# Mutations in a nanobody designed against a PilZ domain-containing protein

The target was a PilZ domain-containing protein from Rhodocyclales.

Target sequence: MEHRLYRRRSIAISFRVYDDETGQFIGRIGDISKGGLLVYGPSRLPVDRLYRLRIDLPDDHGNPRSVKLIAKSMWSGRDTNPELFSTGFRLFELEKPDNSAALQALLSRFTVAFDEDDDH

Starting nanobody, numbered sequentially: EVQLVESGGGVVQPGGSLRLSCAASGFIFRLGRMYWYRQAAGIERELIASILGDDIPTYVDSVKGRFTISRDNSENTMYLQMNSLRAEDTGLYYCAKLKFNPFRPPSLDDDSYYWGQGTLVTVSS

Predicted starting complex, target first:
């Protein structure tokens, strides 16, 4: 079994999203934009609600790491997969350095996972 | 810029098989939900299968057991293996990817998806 398989499992784990206030699992990241975050999860969320999202980004050695973002749920509805809901979040307070750094840390993990996944 | 390019369509007899490919670029392929749609002449586009990351795929009833959606993240390519083809499977097959907008939920008629140009599948004797 190759190192690639292990890295792919690690990358998949690193995109889980939680409500930092309650600890509730919200879902997995499905897309990200400059000001928004798409999350697929098990439940429809209230709309127009402000969240502190904790996003797990374990490092390559499995050490726990996470980033936190302020986001407002803009819409939430049933997905074409009937077991899933999708929620669109708008990111807030990105002018604050800690929040901007959190977004950049998240985006850099997408770049590593996307561009340089193996020896090719 | 998101680009989706389908290939693998052709003419087959009933009961035959085809494998469609969707080459994708311009987004983080392994995370996004992707779809196969088809459109027969005079009919609206029909969702037939979808896949999100490594999750279990979903299928509409008319293709369950005959079609298999899969993806290869190292090649940024989604596939549709079509077996036991029937005349009613004839149509133009599209791959699609959701165009995420944080302010608006997705809608088919509102340009909520990126679409390929389609690949034609003809099932005839």
């Amino acid at each position: 079994m190759e190192h690639r398989l292990y890295r792919r499992r690690s990358i998949a784990i690193s995109f889980r999203v939680y409500d930092d206030e309650t600890g509730q699992f919200i879902g997995r990241i499905g897309d990200i934009s400059k000001g928004g975050l798409l999350v697929y999860g098990p439940s429809r969320l209230p709309v127009d609600r402000l969240y502190r999202l904790r996003i797990d980004l374990p490092d390559d050695h499995g050490n726990p790491r996470s980033v936190k973002l302020i986001a407002k749920s803009m819409w939430s509805g049933r997905d074409t997969n009937p077991e899933l809901f999708s929620t669109g979040f708008r990111l807030f307070e990105l002018e604050k350095p800690d929040n901007s750094a959190a977004l950049q840390a998240l985006l850099s993990r997408f770049t590593v996972a996307f561009d340089e996944d193996d020896d090719h | 810029e998101v680009q989706l390019v389908e290939s693998g369509g052709g003419v087959v007899q009933p009961g035959g098989s085809l494998r469609l490919s969707c080459a994708a670029s311009g987004f983080i392929f392994r995370l996004g939900r992707m779809y196969w749609y088809r459109q027969a002449a005079g009919i609206e586009r029909e969702l037939i299968a979808s896949i999100l990351g490594d999750d279990i795929p979903t299928y509409v009833d008319s293709v369950k057991g005959r079609f298999t959606i899969s993806r290869d993240n190292s090649e940024n390519t989604m596939y549709l293996q079509m077996n036991s083809l029937r005349a009613e499977d004839t149509g133009l097959y599209y791959c699609a990817k959701l165009k995420f907008n944080p302010f608006r939920p997705p809608s088919l008629d509102d340009d909520s998806y990126y679409w390929g140009q389609g690949t034609l599948v003809t099932v005839s004797s």

All structures and binding outcomes were computed, and none was measured experimentally.

## 1. R104W

Relative to the starting nanobody, the initial working design, R104W weakened the predicted association. In CDR3, both Arg104 and Trp104 made a backbone hydrogen bond to target Trp75, so the indole added no contact. Small shifts elsewhere did not clearly explain the loss.

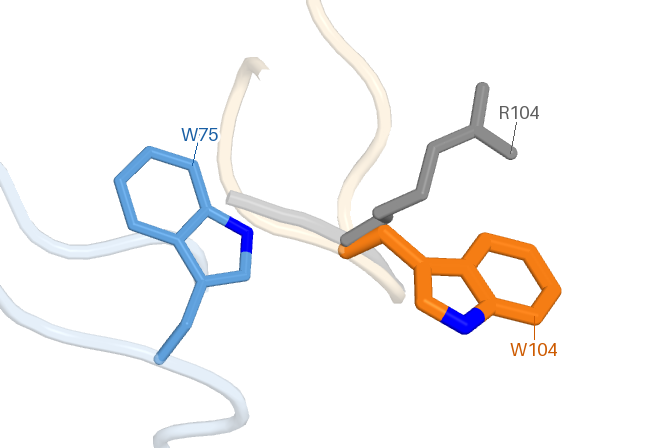
R104W beside target Trp75, with the old side chain in gray, the new one in orange and target residues in blue. Dashes in these pictures mark polar contacts in a single prediction; the text goes by what most predictions agree on, which may be fewer bonds.

## 2. F103R

The sequence containing F103R was predicted to bind with unchanged tightness and was not retained. CDR3 Phe103 had rested against target Met74 and Arg90. Arginine kept only the Arg90 contact, bringing like charges together at no apparent net cost.

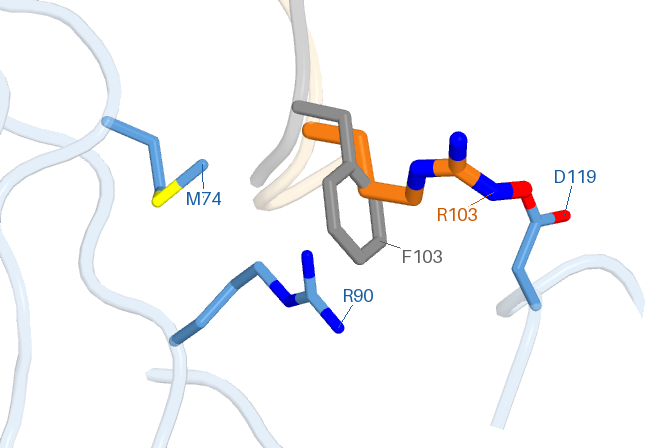
F103R with target Met74, Arg90 and Asp119.

## 3. F100N

F100N was a probable impairment to modelled binding and was discarded. CDR3 Phe100 had nestled among target Asp31, Gly36, Leu37, Leu38, Trp75 and Gly88, whereas asparagine reached only Asp31. The small polar amide presumably left this largely hydrophobic pocket unfilled.

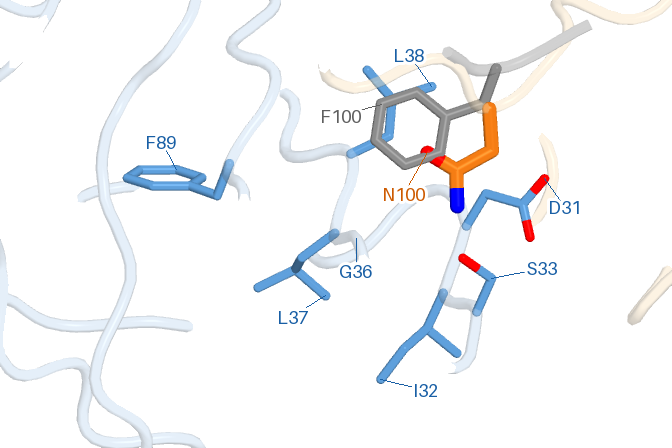
F100N with target Asp31, Gly36, Leu37 and Leu38.

## 4. S50R

Compared with the working design, S50R weakened the computed association and was dropped. CDR2 Ser50 had made no persistent contact, while arginine hydrogen-bonded to the target Thr80 backbone and touched Asn81. The nanobody shifted, however, parting its Leu52 from target Tyr40 and its Phe100 from target Gly88. Accommodating the long side chain may have cost more than the new contacts returned.

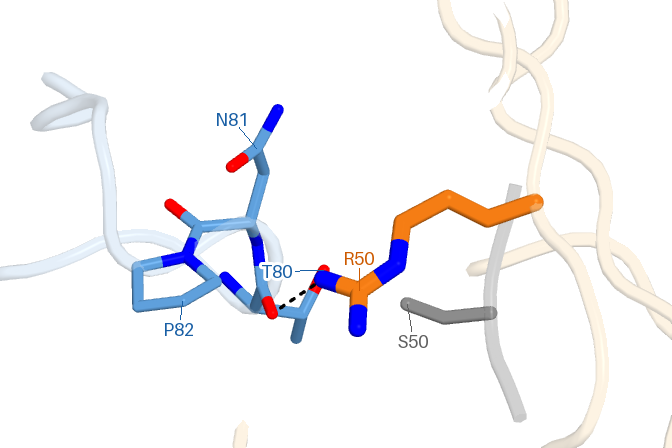
S50R with target Thr80, Asn81 and Pro82.

## 5. F29N and P102V

The sequence containing F29N and P102V was predicted to bind more tightly and became the working design. In CDR1, Phe29 had only grazed target Phe114, whereas Asn29 hydrogen-bonded to target Asp31 and lay against Phe110. In CDR3, Val102 preserved proline's contact with target Gly36 and backbone hydrogen bond to Trp75, and also reached Phe89 and Arg90. Either mutation, or both, could have supplied the gain.

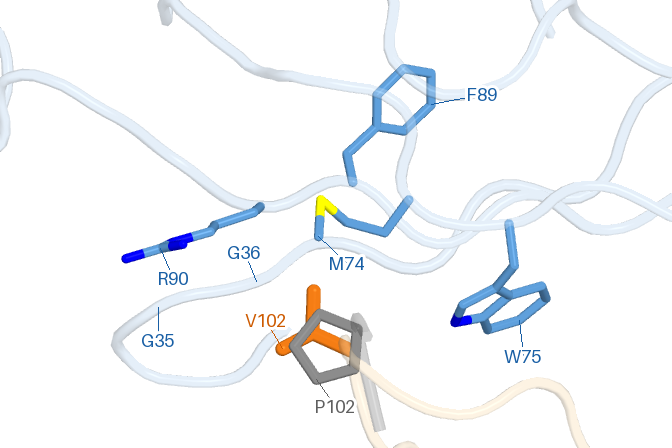
P102V with target Gly36, Trp75, Phe89 and Arg90.

## 6. F100M and V102P

Together, F100M and V102P probably impaired modelled binding, and neither was kept. Met100 stayed in the pocket but lost target Trp75 and Gly88, while restoring Pro102 gave up target Phe89 and Arg90. Both thinned the CDR3 packing, and this design could not separate their effects.

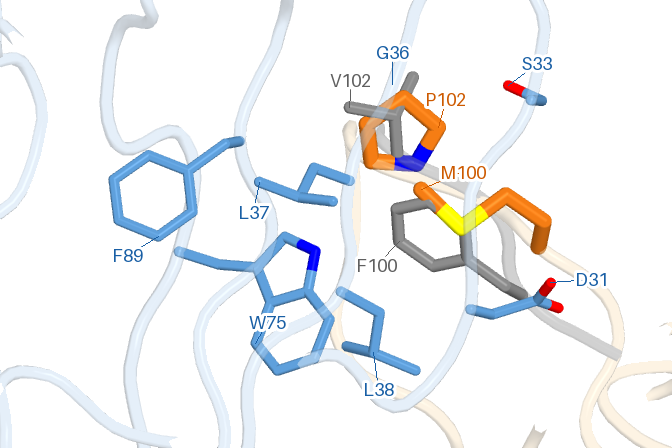
F100M and V102P with target Gly36, Leu38, Trp75 and Phe89.

## 7. F100P

Relative to the working design, F100P greatly weakened the predicted association and was rejected. Proline abandoned phenylalanine's pocket contacts and merely brushed target Asp31 and Ser33. Binder Asn101 also lost its backbone hydrogen bond to target Trp75, suggesting that proline disturbed the loop as well as emptying the pocket.

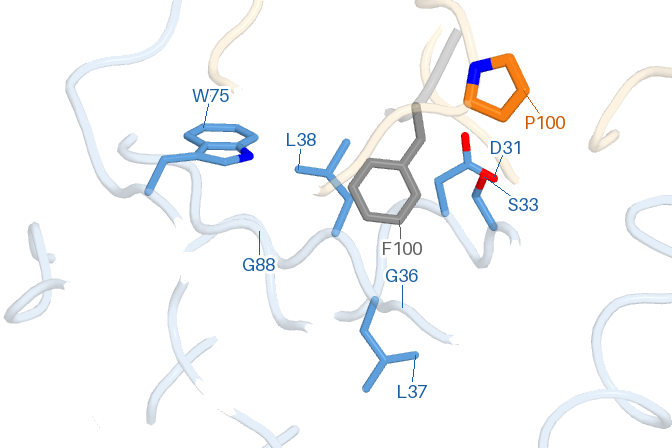
F100P with target Asp31, Ser33, Leu38 and Trp75.

## 8. L31I

The sequence containing L31I was expected to bind about as tightly as the working design, which stayed in place. CDR1 Leu31 had no stable contact in that model, whereas isoleucine met target Ile13, Gly30, Ile32 and Phe110. The added contacts brought no evident benefit.

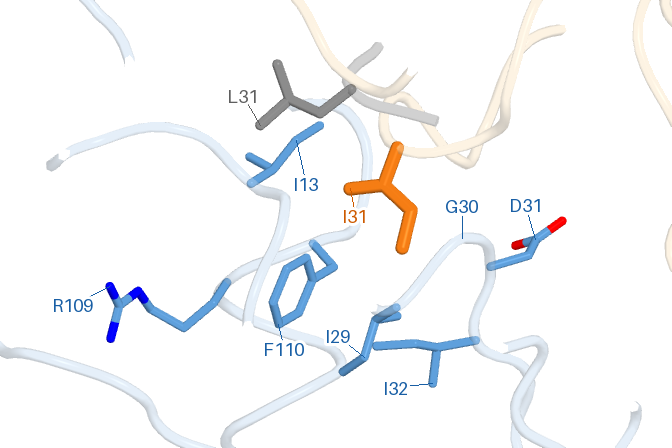
L31I with target Ile13, Gly30, Ile32 and Phe110.

## 9. F100M

F100M alone was a probable impairment to computed binding and was set aside. Methionine gained target Ile32 but again lost Trp75 and Gly88, and binder Val102 lost target Arg90. Hydrophobicity was apparently insufficient here, as a flexible chain may fill the pocket less well than a flat ring.

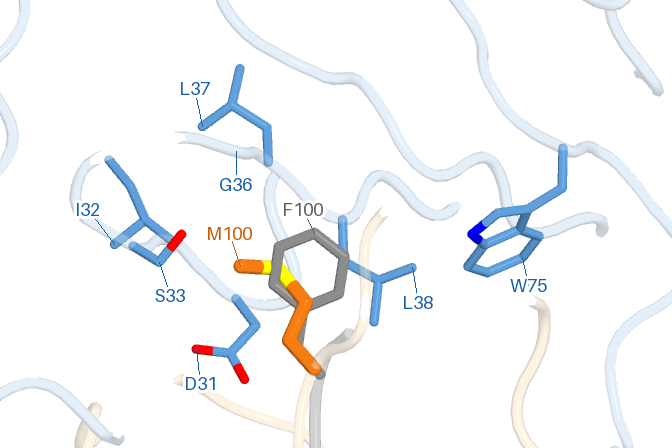
F100M with target Asp31, Ile32, Leu38 and Trp75.

## 10. L31I and P106T

Against the working design, L31I with P106T weakened the predicted association, and the pair was dropped. Ile31 touched target Phe110. In CDR3, Thr106 kept proline's contact with target Trp75 and added a hydrogen bond to Ser86. Because L31I alone had been neutral, P106T was the likelier cause, perhaps through loss of proline's restraint on the loop.

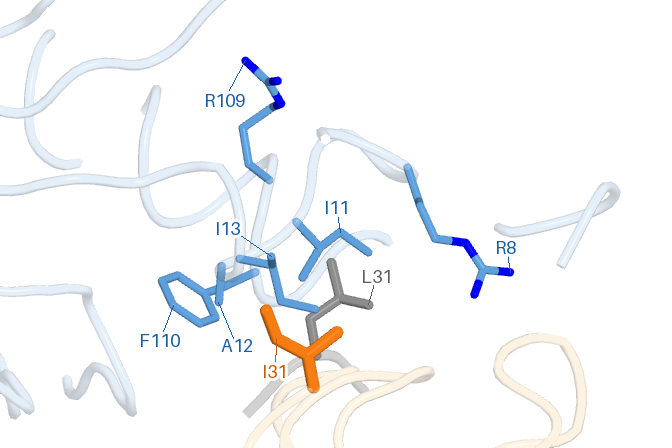
L31I with target Ile11, Ile13, Arg109 and Phe110.

## 11. L108Y

The sequence containing L108Y was predicted to bind more tightly and became the working design. CDR3 Leu108 had leaned on target Thr80. Tyrosine preserved that contact and hydrogen-bonded to target Asp79, which also regained a salt bridge with binder Arg33 while losing its bond to binder Tyr35. A ring bearing a hydroxyl plausibly suited this polar loop better than leucine.

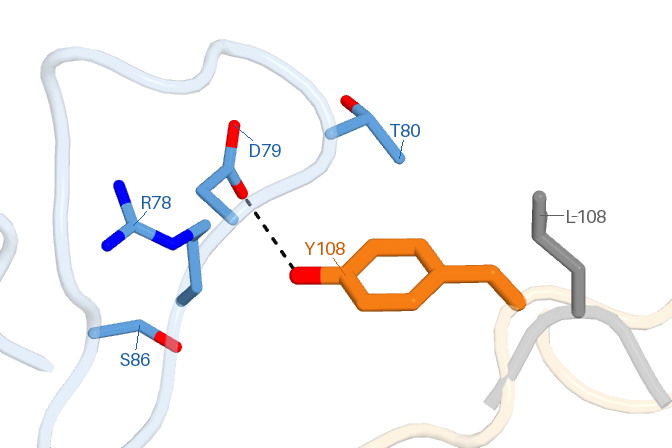
L108Y with target Arg78, Asp79, Thr80 and Ser86.

## 12. L52D and F100T

L52D with F100T was a probable large impairment to modelled binding and was rejected. In CDR2, aspartate lost leucine's contact with target Tyr40. Thr100 hydrogen-bonded to target Asp31 but relinquished Gly36, Leu37, Leu38 and Trp75, and the nanobody moved on the target. Both mutations removed hydrophobic packing, so neither could be assigned the whole loss.

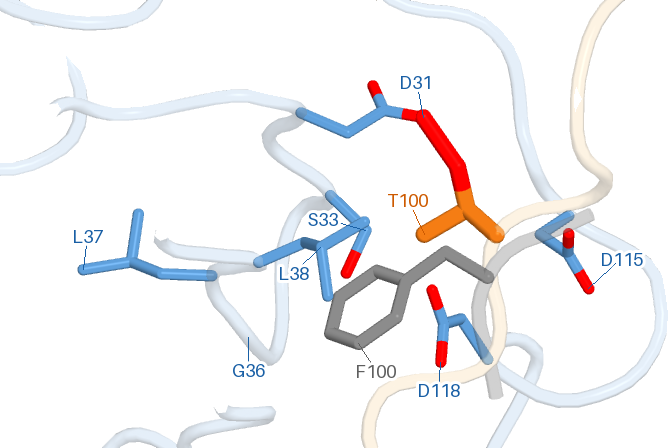
F100T with target Asp31, Gly36, Leu37 and Leu38.

## 13. P57I

Relative to the working design, P57I strengthened the predicted association and was carried forward. Neither proline nor isoleucine at this CDR2 position engaged the target consistently. Elsewhere, binder Arg30 lost a backbone hydrogen bond with target Phe110, and binder Val102 lost target Phe89. The contacts did not explain the improvement.

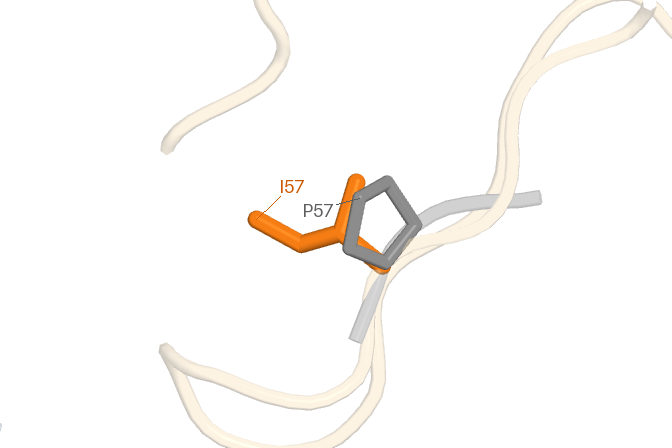
P57I, with no target residue near enough to be shown.

## 14. L31I

With L31I added to the new working design, predicted binding was about as tight as before, and leucine was retained. Leu31 now touched target Phe15 and Phe110, and isoleucine additionally reached Ile13 and Ile29. This hydrophobic patch seemed to accept either isomer.

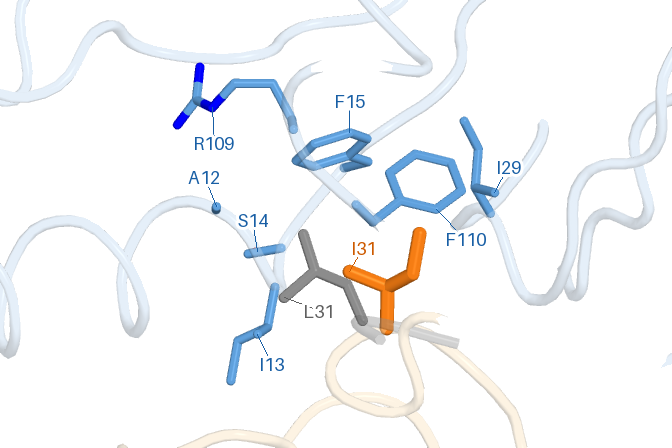
L31I with target Ile13, Phe15, Ile29 and Phe110.

## 15. K97Y

K97Y probably impaired computed binding and was discarded. CDR3 Lys97 had formed a salt bridge with target Asp31, which tyrosine scarcely reached. Binder Tyr108 also lost its hydrogen bond to target Asp79. New CDR1 contacts with target Val112, Ala113 and Phe114 apparently could not offset these losses.

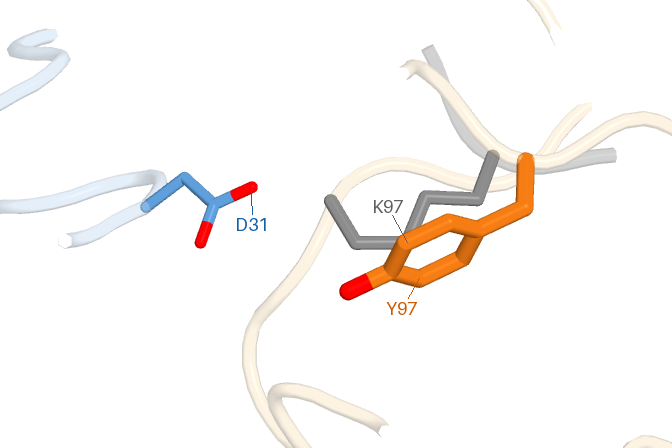
K97Y with target Asp31.

## 16. F103Y

Compared with the working design, F103Y did not appreciably alter the predicted association and was not adopted. Both rings lay against target Met74 and Arg90, and the added hydroxyl found no hydrogen-bonding partner on the target.

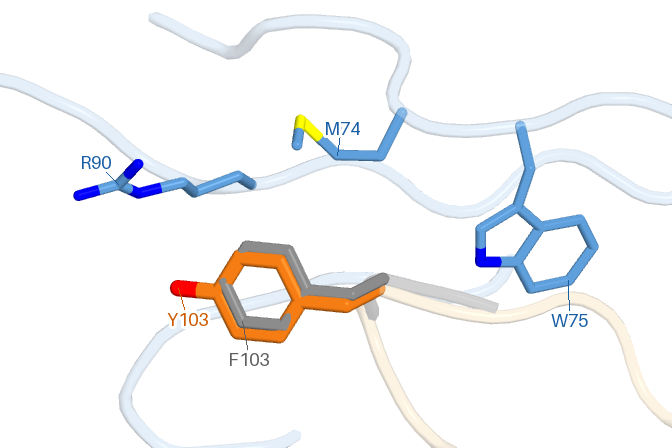
F103Y with target Met74, Trp75 and Arg90.

## 17. T58I

The sequence containing T58I was expected to bind with unchanged tightness and was not kept. In CDR2, isoleucine still touched target Asn81 but lost threonine's hydrogen bond to it, while binder Asn73 gained contact with target Ile11. The bond was presumably either minor or compensated.

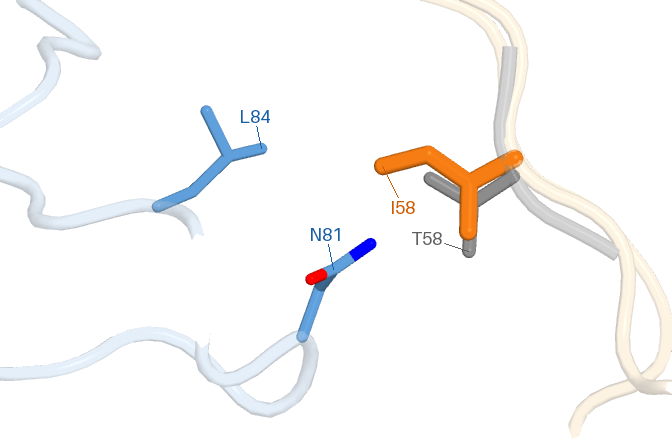
T58I with target Asn81 and Leu84.

## Final design and target preferences

The best design carried F29N, P57I, P102V and L108Y. It was predicted to bind far better than the starting nanobody, and its interface was modelled with confidence.

Final sequence: EVQLVESGGGVVQPGGSLRLSCAASGFINRLGRMYWYRQAAGIERELIASILGDDIITYVDSVKGRFTISRDNSENTMYLQMNSLRAEDTGLYYCAKLKFNVFRPPSYDDDSYYWGQGTLVTVSS

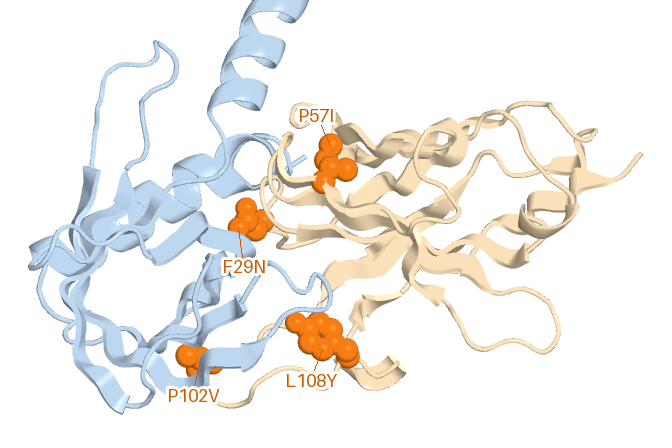
The final complex, with the target in pale blue, the binder in pale orange and side chains differing from the start as orange spheres.

The predictions favored an aromatic anchor at binder position 100, where phenylalanine filled the pocket formed by target Gly36, Leu37, Leu38 and Trp75. The adjoining CDR3 segment held target Trp75 through backbone hydrogen bonds and through Pro105 and Pro106. The models also favored a positive Lys97 opposite target Asp31 and a hydrogen-bonding Tyr108 beside target Asp79. Asn29 and Val102 were supported only as a pair, and Ile57 helped without a steady contact.

Salt bridges from binder Arg33 to target Asp79 and from binder Asp55 to target Arg28, along with binder Leu52 against target Tyr40, also lined the interface but were not tested in isolation. There was latitude at binder positions 31 (leucine or isoleucine), 58 (threonine or isoleucine) and 103 (phenylalanine, tyrosine or arginine).

The predictions disfavored small polar residues, methionine and especially proline at binder position 100, as well as arginine at 50, tyrosine at 97, tryptophan at 104 and probably threonine at 106. Overall, they favored keeping the anchor and the Lys97 charge pair over simply adding contacts.